# Designing an antibody Fv against MazF4

The target is MazF4, an endoribonuclease from Actinomycetes. The site spans helices, strands and loops, and mixes acidic side chains with exposed leucines and a tyrosine.

Target sequence: MNRGMRSQAYQVDLGHGPKPWVILSNNSRNKNLDTVLAARITTTSKNAHIPTVVALTAADPLVGFALVDDIVQLYHEELTESLGALSAPTMQEISKALRIALP

Starting Fv: VH: EVQLVQSGAEVKKPGASVKVSCKASGYTFTTAAMHWVRQAPGQGLEWIGYIIRASGGATYRRKFQGRVTMTADTSTSTVYMELSSLRSEDTAVYYCARRDPGSRQKEYWGQGTLVTVSS VL: DVQVTQSPSSLSASVGDRVTITCRSSQSVLSFLGRNDLSWYLHKPGKAPQLLIYEASNRASGVPDRFSGSGSGTDFTLTISSLQPEDFATYYCQQIVQSPRTFGQGTKVEIK

Here is the predicted structure of the unmutated complex.
Amino acid sequence: MNRGMRSQAYQVDLGHGPKPWVILSNNSRNKNLDTVLAARITTTSKNAHIPTVVALTAADPLVGFALVDDIVQLYHEELTESLGALSAPTMQEISKALRIALP
Amino acid sequence: EVQLVQSGAEVKKPGASVKVSCKASGYTFTTAAMHWVRQAPGQGLEWIGYIIRASGGATYRRKFQGRVTMTADTSTSTVYMELSSLRSEDTAVYYCARRDPGSRQKEYWGQGTLVTVSS
Amino acid sequence: DVQVTQSPSSLSASVGDRVTITCRSSQSVLSFLGRNDLSWYLHKPGKAPQLLIYEASNRASGVPDRFSGSGSGTDFTLTISSLQPEDFATYYCQQIVQSPRTFGQGTKVEIK
């Protein structure tokens, strides 16, 4: 089934061409609702010093930065192309960044 | 620009199966879900389920679980919905529909396929 | 499952009348980020359903401005400010917060 799960990255096109997003929401929510919460992945390093920006590593299936304070709600049907899953260490850093962005 | 063209009307006997096709033309066939909705005579709209065409993954309403199968053929830009063990209450117009992936303000619907189940 | 219930089941009105149809959801359709996952459709015999309103209050592409949606959480309203002859149809609300994506039972609007 093509339902988005936490740590998975997908291409999503919200009107400006495909962009990569990582799913943040817990899998109980992901299983039971038609939507997921996701953060955008960008190639821009300009804001890498910001605590809510998490750099991806060689253990991850793509290159870039997760913008963890830029949260969007996406329908499962908007998740078009799987890009693989982010590594456990990266997801731990994303969880830390979420606690900063969402007290 | 996006058009959804469904297969023609079908007449079936109880216990048979029907397979309705929905061919997409235009942009972004593989990037969107295809939903199926039906309307029985004198009844409201009923959501059946959807398929994500890129992966072939599908979600069905519980009442159709075990009787419905949705498949996709990306080479022909066609989605299929097969309903088995047909009953008279399955008589309905069946629609395929999709949301524009770049805009939530627009949907595309097929013209509908009448399936009649009678003895 | 989330059930949605429309009121009234049918109504008769004259051209130019203001028409109001309500939709009540058994659970909130308000998302974590403040989006109401509720749509309104128009359906005429022999034609495919047509999206009128998405996310409770936004008009779909090409929909005349006499159609408006309002409400949040569990209670929603579709308003037709000045009914036109082409507005004879059955109207449906639909929640899309979770599967199964349920429709209301419909409201048939008949022109006197």

Every structure and outcome here is computed, and none comes from an assay. Residues are numbered sequentially along each chain, without an antibody numbering scheme.

At the start, light CDR1 lies against target L37, Q73 and Y75, light CDR3 meets target D34, and the heavy chain gathers around target E77 and E78. Each variant is compared with the baseline, meaning the best design so far.

## The CDR3 loops and their neighbours

The first variant combines heavy G102V and light Q98Y, and is predicted to strongly disfavor binding. In the baseline, heavy G102 only grazes target D13, L14 and G15, while light Q98 brushes target N32, L33 and D34. The variant has no reliable modelled pose. Valine may crowd the target or restrict a turn that glycine allows, but this pair cannot separate the two substitutions.

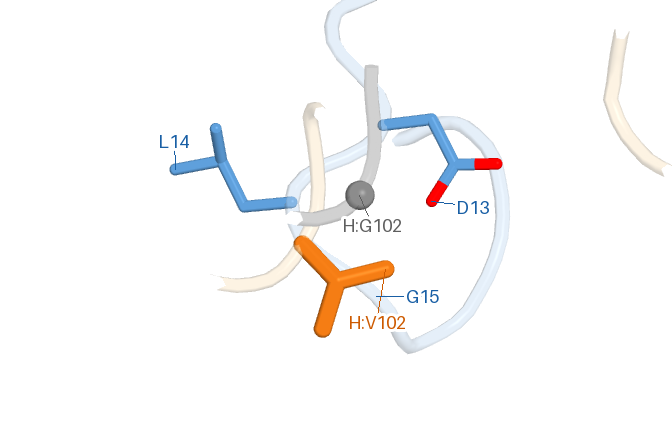
Heavy G102V beside target D13, L14 and G15, with the old side chain gray, the new one orange and target residues blue. Throughout, dashed lines are the polar contacts of just the one model drawn; the discussion ignores those that don't recur across predictions.

If light R35T and V97L are tested together, they should come out about level with the baseline. Threonine gives up the arginine's hydrogen bond to the target Q73 backbone and its packing against Q73 and Y75. Leucine keeps the backbone hydrogen bond with target D34 and adds contact with target L33, while light S99 loses its backbone bond to D34. The effects may be small or may cancel, and neither substitution is kept.

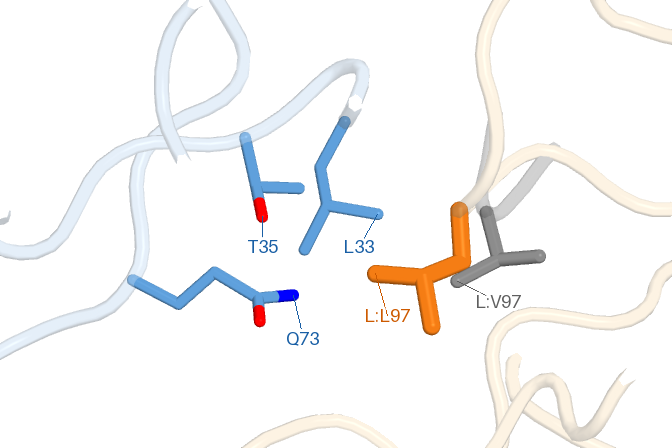
Light V97L with target L33, T35 and Q73.

On its own, light V97F leaves predicted affinity essentially unchanged. Phenylalanine also reaches target L33 and preserves the backbone bond with target D34, but light S99 loses its hydrogen bonds to that aspartate. The added nonpolar contact may simply offset the polar loss. The baseline stays the same.

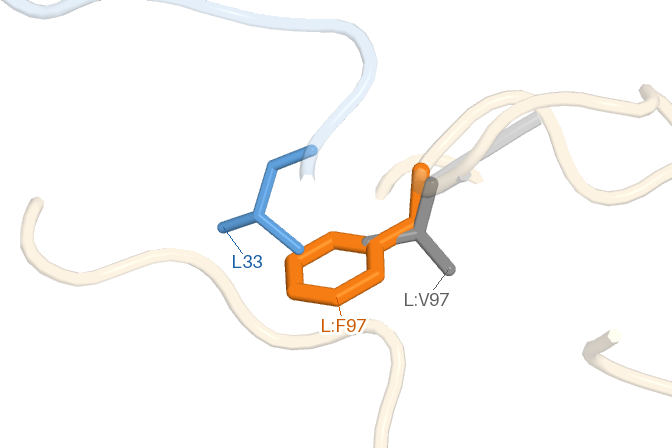
Light V97F beside target L33.

From what the model says, light R35H with light R101Y likely diminishes binding a great deal. In the baseline, light R35 lies against target Q73 and Y75, and light R101 forms salt bridges with target D34 and E77. The variant cannot be placed with confidence. Since threonine is tolerated at light 35, losing the positive charge between those acids is the likelier cause.

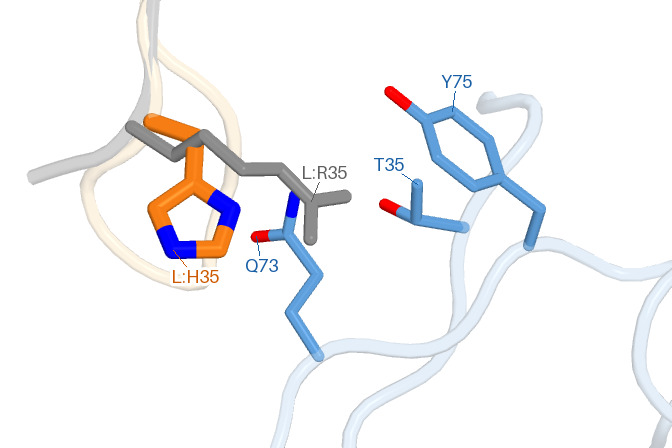
Light R35H laid onto the baseline's pose, with target T35, Q73 and Y75.

Heavy H35L together with light D37S is predicted to disfavor binding by a wide margin. The histidine normally hydrogen bonds to target E77, and the aspartate to target Q73 and Y75. Leucine's side chain cannot hydrogen bond, and serine may be too short to reach. No dependable pose emerges, and either loss could be responsible.

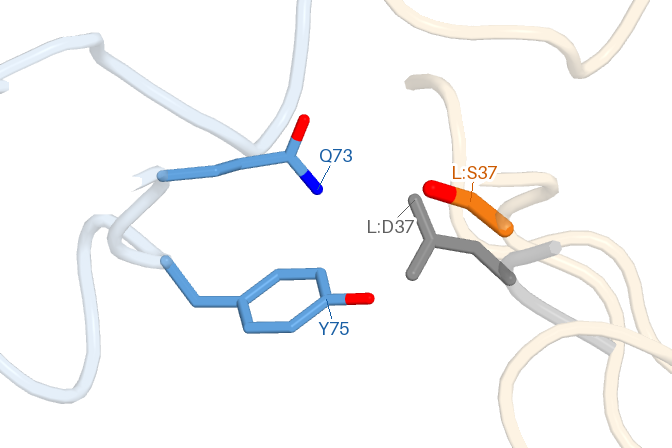
Light D37S with target Q73 and Y75.

If heavy P101Y is tested, it should finish far behind the baseline. The proline barely reaches target D13, and the tyrosine variant has no trustworthy pose. So slight a contact does not explain the drop, but proline may help set the shape of heavy CDR3. The starting design remains the baseline.

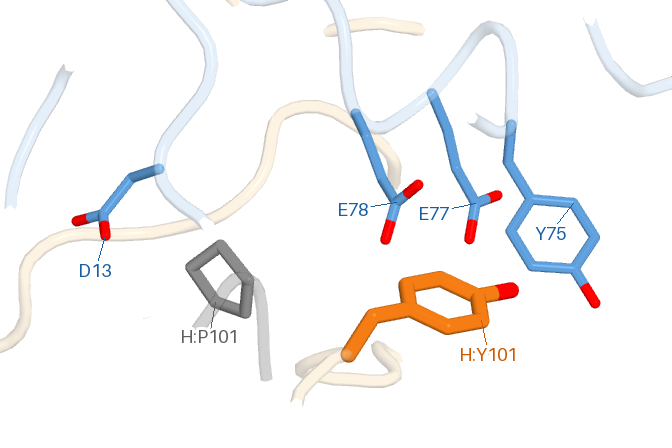
Heavy P101Y laid onto the baseline's pose, with target D13, Y75, E77 and E78.

## Heavy CDR2 and the light-chain loops

Changing both chains with heavy G57E and light L33K increases predicted affinity. Where the glycine only skims target N2, glutamate forms a salt bridge with target R3. Lysine trades the leucine's packing against target L37, I71, V72 and Q73 for a hydrogen bond to the I71 backbone. Light F32 gains contact with target I71 and a backbone hydrogen bond to Q73, and heavy I52 shifts from target N2 to R3. The new charge pair is a plausible contributor, though neither substitution is isolated. Both enter the baseline.

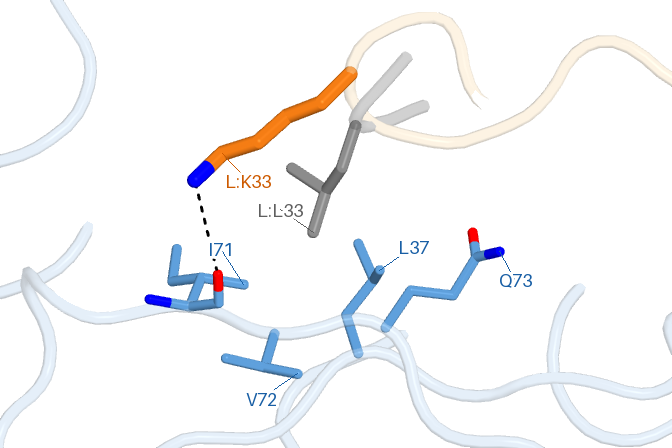
Light L33K with target L37, I71, V72 and Q73.

According to the model, light Q98Y alone likely enhances binding, and it is carried forward. Both glutamine and tyrosine rest against target L33, but the ring may offer that leucine a better nonpolar surface. Light S99 also gains a backbone-to-backbone hydrogen bond with target N32. The gain comes despite lost hydrogen bonds from heavy G102 and R104 to the backbones of target D13 and Q73, respectively, and lost packing between light R35 and target Y75. This suggests heavy G102V is the problem in the first variant, although the backgrounds differ.

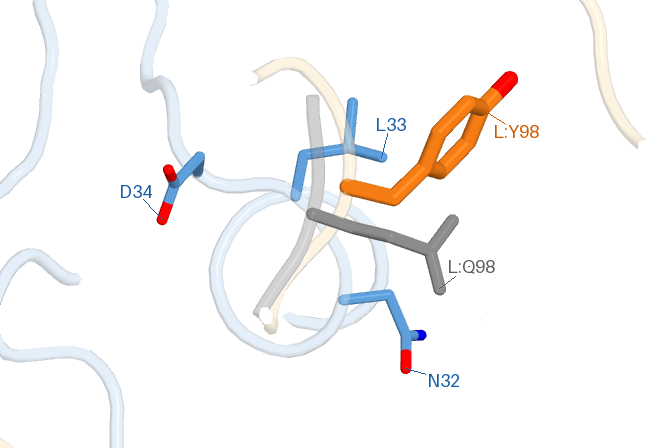
Light Q98Y with target N32, L33 and D34.

Light F32I paired with light R101H is expected to weigh heavily against binding. The baseline's phenylalanine covers target L37, I71 and Q73, and its arginine bridges target D34 and E77. With no reliable pose for the variant, the explanation is an inference: isoleucine offers less surface, and histidine is shorter than arginine and mostly uncharged. Neither is kept.

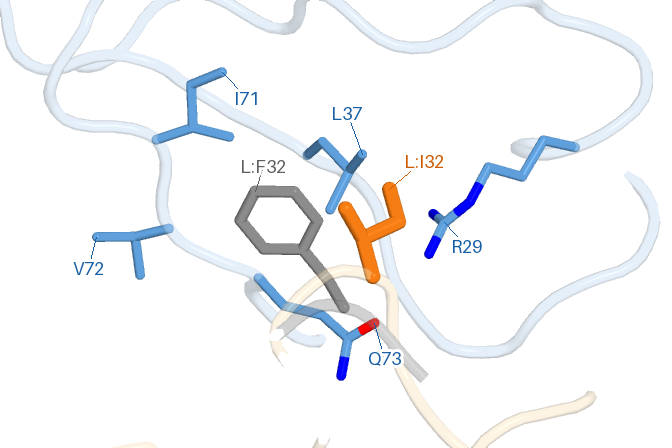
Light F32I laid onto the baseline's pose, with target R29, L37, I71, V72 and Q73.

If light V97F and R101K are tested together, they should come out ahead of the baseline. Lysine keeps the salt bridges to target D34 and E77 and also packs against D34. Phenylalanine again adds contact with target L33 while holding the backbone bond to D34. Elsewhere, light R35 regains its bond to the target Q73 backbone and light D37 its packing with target Y75. Hydrogen bonds from heavy H35 to target E77 and from light F32 to target Q73 disappear.

Light V97F is neutral in the starting background, so the benefit could come from lysine, from phenylalanine beside the new light Y98, or from both. The result fits a need for positive charge at light 101, which tyrosine and histidine would supply poorly or not at all. Both substitutions join the baseline.

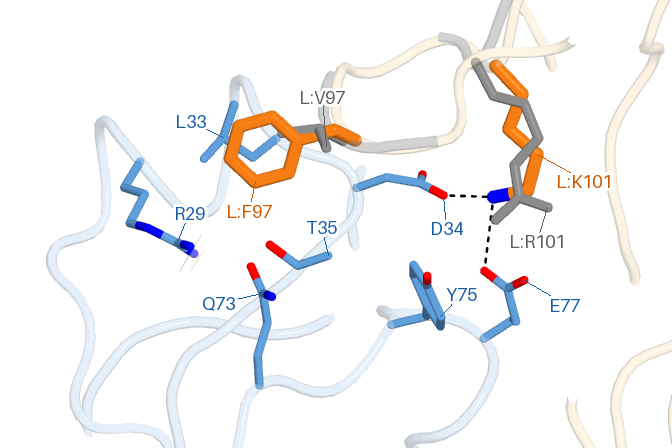
Light V97F and R101K with target R29, L33, D34, T35, Q73, Y75 and E77.

## The heavy chain around target D13, E77 and E78

In this background, heavy P101Y decreases predicted affinity, though less severely than before. Proline and tyrosine both pack against target D13. Heavy R99 gains contact with target Y75, while light S99 loses a hydrogen bond to target D34. These contacts do not clearly explain the decline, but a role for proline in shaping the loop would fit both results. Proline stays.

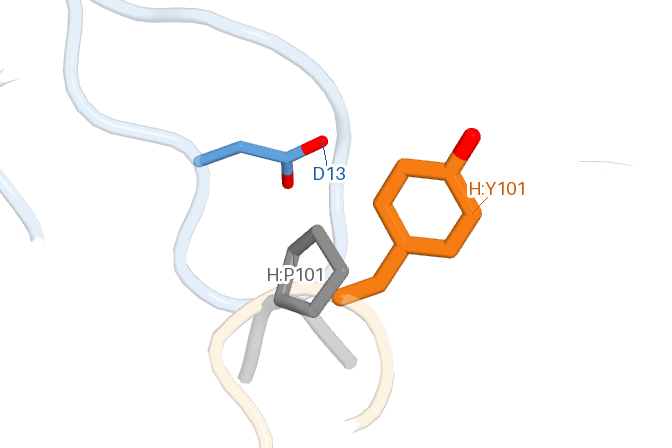
Heavy P101Y beside target D13.

The model indicates that heavy I52W with heavy R104M likely diminishes binding sharply. In the baseline, heavy I52 sits against target E77 and T80, while heavy R104 lies on target Y75 and pairs with E78. The variant's placement is uncertain. Tryptophan may be too bulky, and methionine cannot form the salt bridge, so either could do the damage.

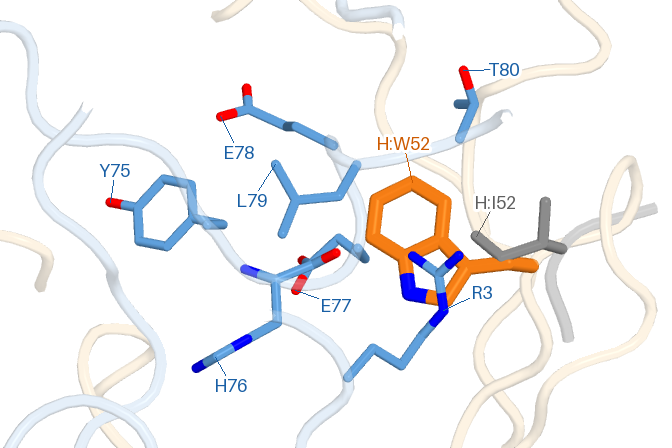
Heavy I52W laid onto the baseline's pose, with target R3 and Y75 through T80.

Heavy I52Y combined with heavy P101L is predicted to strongly disfavor binding. It replaces the isoleucine next to target E77 and T80 and the proline next to target D13, and yields no convincing pose. An aromatic ring at heavy 52 may again be too large. However, every variant that replaces this proline falls behind, so the blame cannot be assigned.

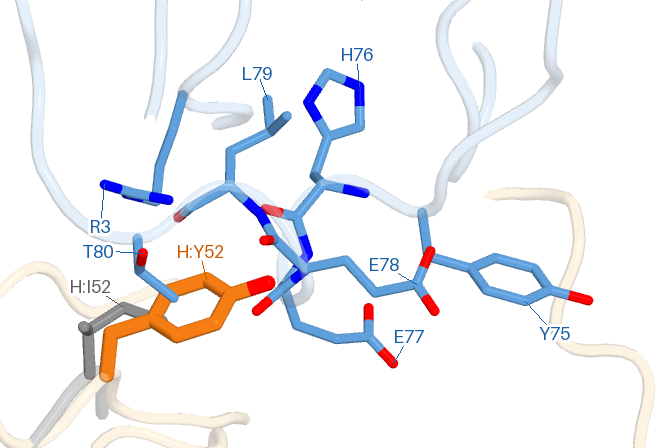
Heavy I52Y laid onto the baseline's pose, with target R3 and Y75 through T80.

If heavy R104H and light R35Q are tested together, they should trail the baseline. Histidine still packs against target Y75 but loses the salt bridge to E78. Glutamine only grazes target Q73 and Y75, giving up the arginine's packing and its hydrogen bond to the Q73 backbone. Light F32 also loses contact with target Q73. Restored hydrogen bonds from heavy H35 to target E77 and from light D37 to target Q73 apparently do not compensate. Given the earlier tolerance at light 35, the missing salt bridge is the stronger suspect.

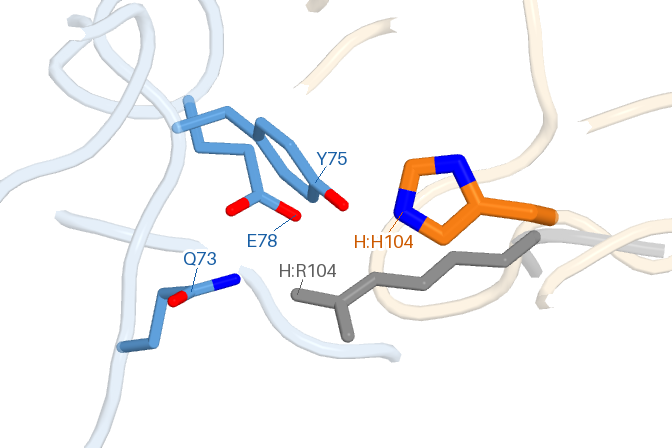
Heavy R104H with target Q73, Y75 and E78.

The single change heavy A33H greatly decreases predicted affinity. Alanine's methyl group sits directly against target E77, and the histidine variant cannot be positioned reliably. There is probably too little room for a ring, and the baseline keeps its alanine.

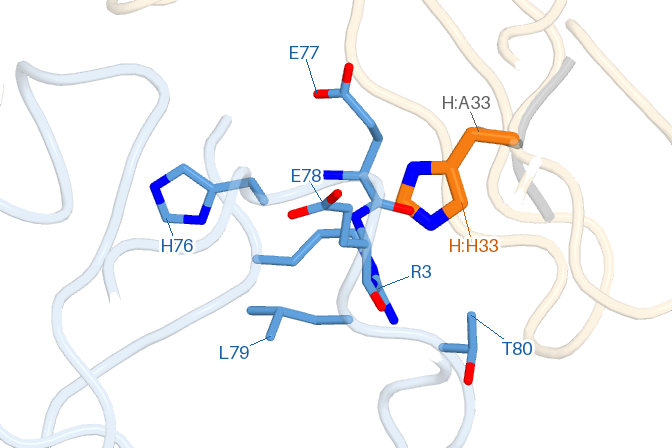
Heavy A33H laid onto the baseline's pose, with target R3 and H76 through T80.

## The whole interface

The best design carries heavy G57E and light L33K, V97F, Q98Y and R101K. It is predicted to bind far better than the start, with moderate confidence in the modelled interface.

Final Fv: VH: EVQLVQSGAEVKKPGASVKVSCKASGYTFTTAAMHWVRQAPGQGLEWIGYIIRASGEATYRRKFQGRVTMTADTSTSTVYMELSSLRSEDTAVYYCARRDPGSRQKEYWGQGTLVTVSS VL: DVQVTQSPSSLSASVGDRVTITCRSSQSVLSFKGRNDLSWYLHKPGKAPQLLIYEASNRASGVPDRFSGSGSGTDFTLTISSLQPEDFATYYCQQIFYSPKTFGQGTKVEIK

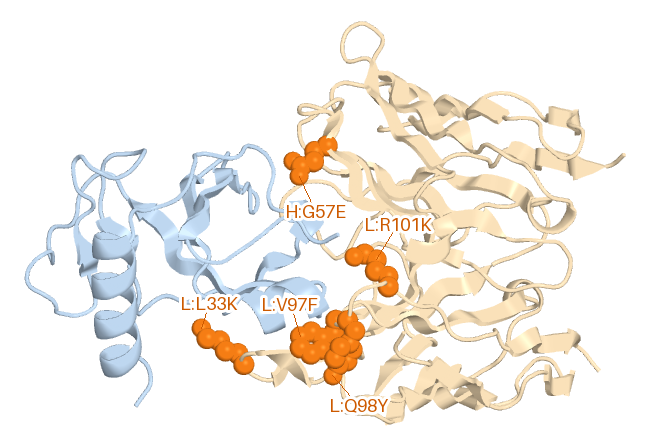
The final complex, with the target pale blue, the binder pale orange and side chains that differ from the start as orange spheres.

The predictions favor positive charge facing the target's acids: lysine or arginine at light 101 between target D34 and E77, and arginine at heavy 104 beside target E78. They also favor keeping the polar pair of heavy H35 and light D37 against target E77 and Y75. At the edges, glutamate at heavy 57 near target R3 and lysine at light 33 near the target I71 backbone are favored as a pair.

Aromatic side chains cover the target's leucines in the best model, with light F97 and Y98 on target L33 and light F32 on target L37. Of these, only Y98 shows a predicted benefit on its own. Light 97 and S99 hold the target loop around D34 through hydrogen bonds, while light 35 appears more forgiving.

The predictions argue most directly against bulk at heavy A33 and against replacing heavy P101. On the weaker evidence of paired substitutions, they also discourage aromatics at heavy 52, valine at heavy 102, and any loss of positive charge at light 101 or heavy 104.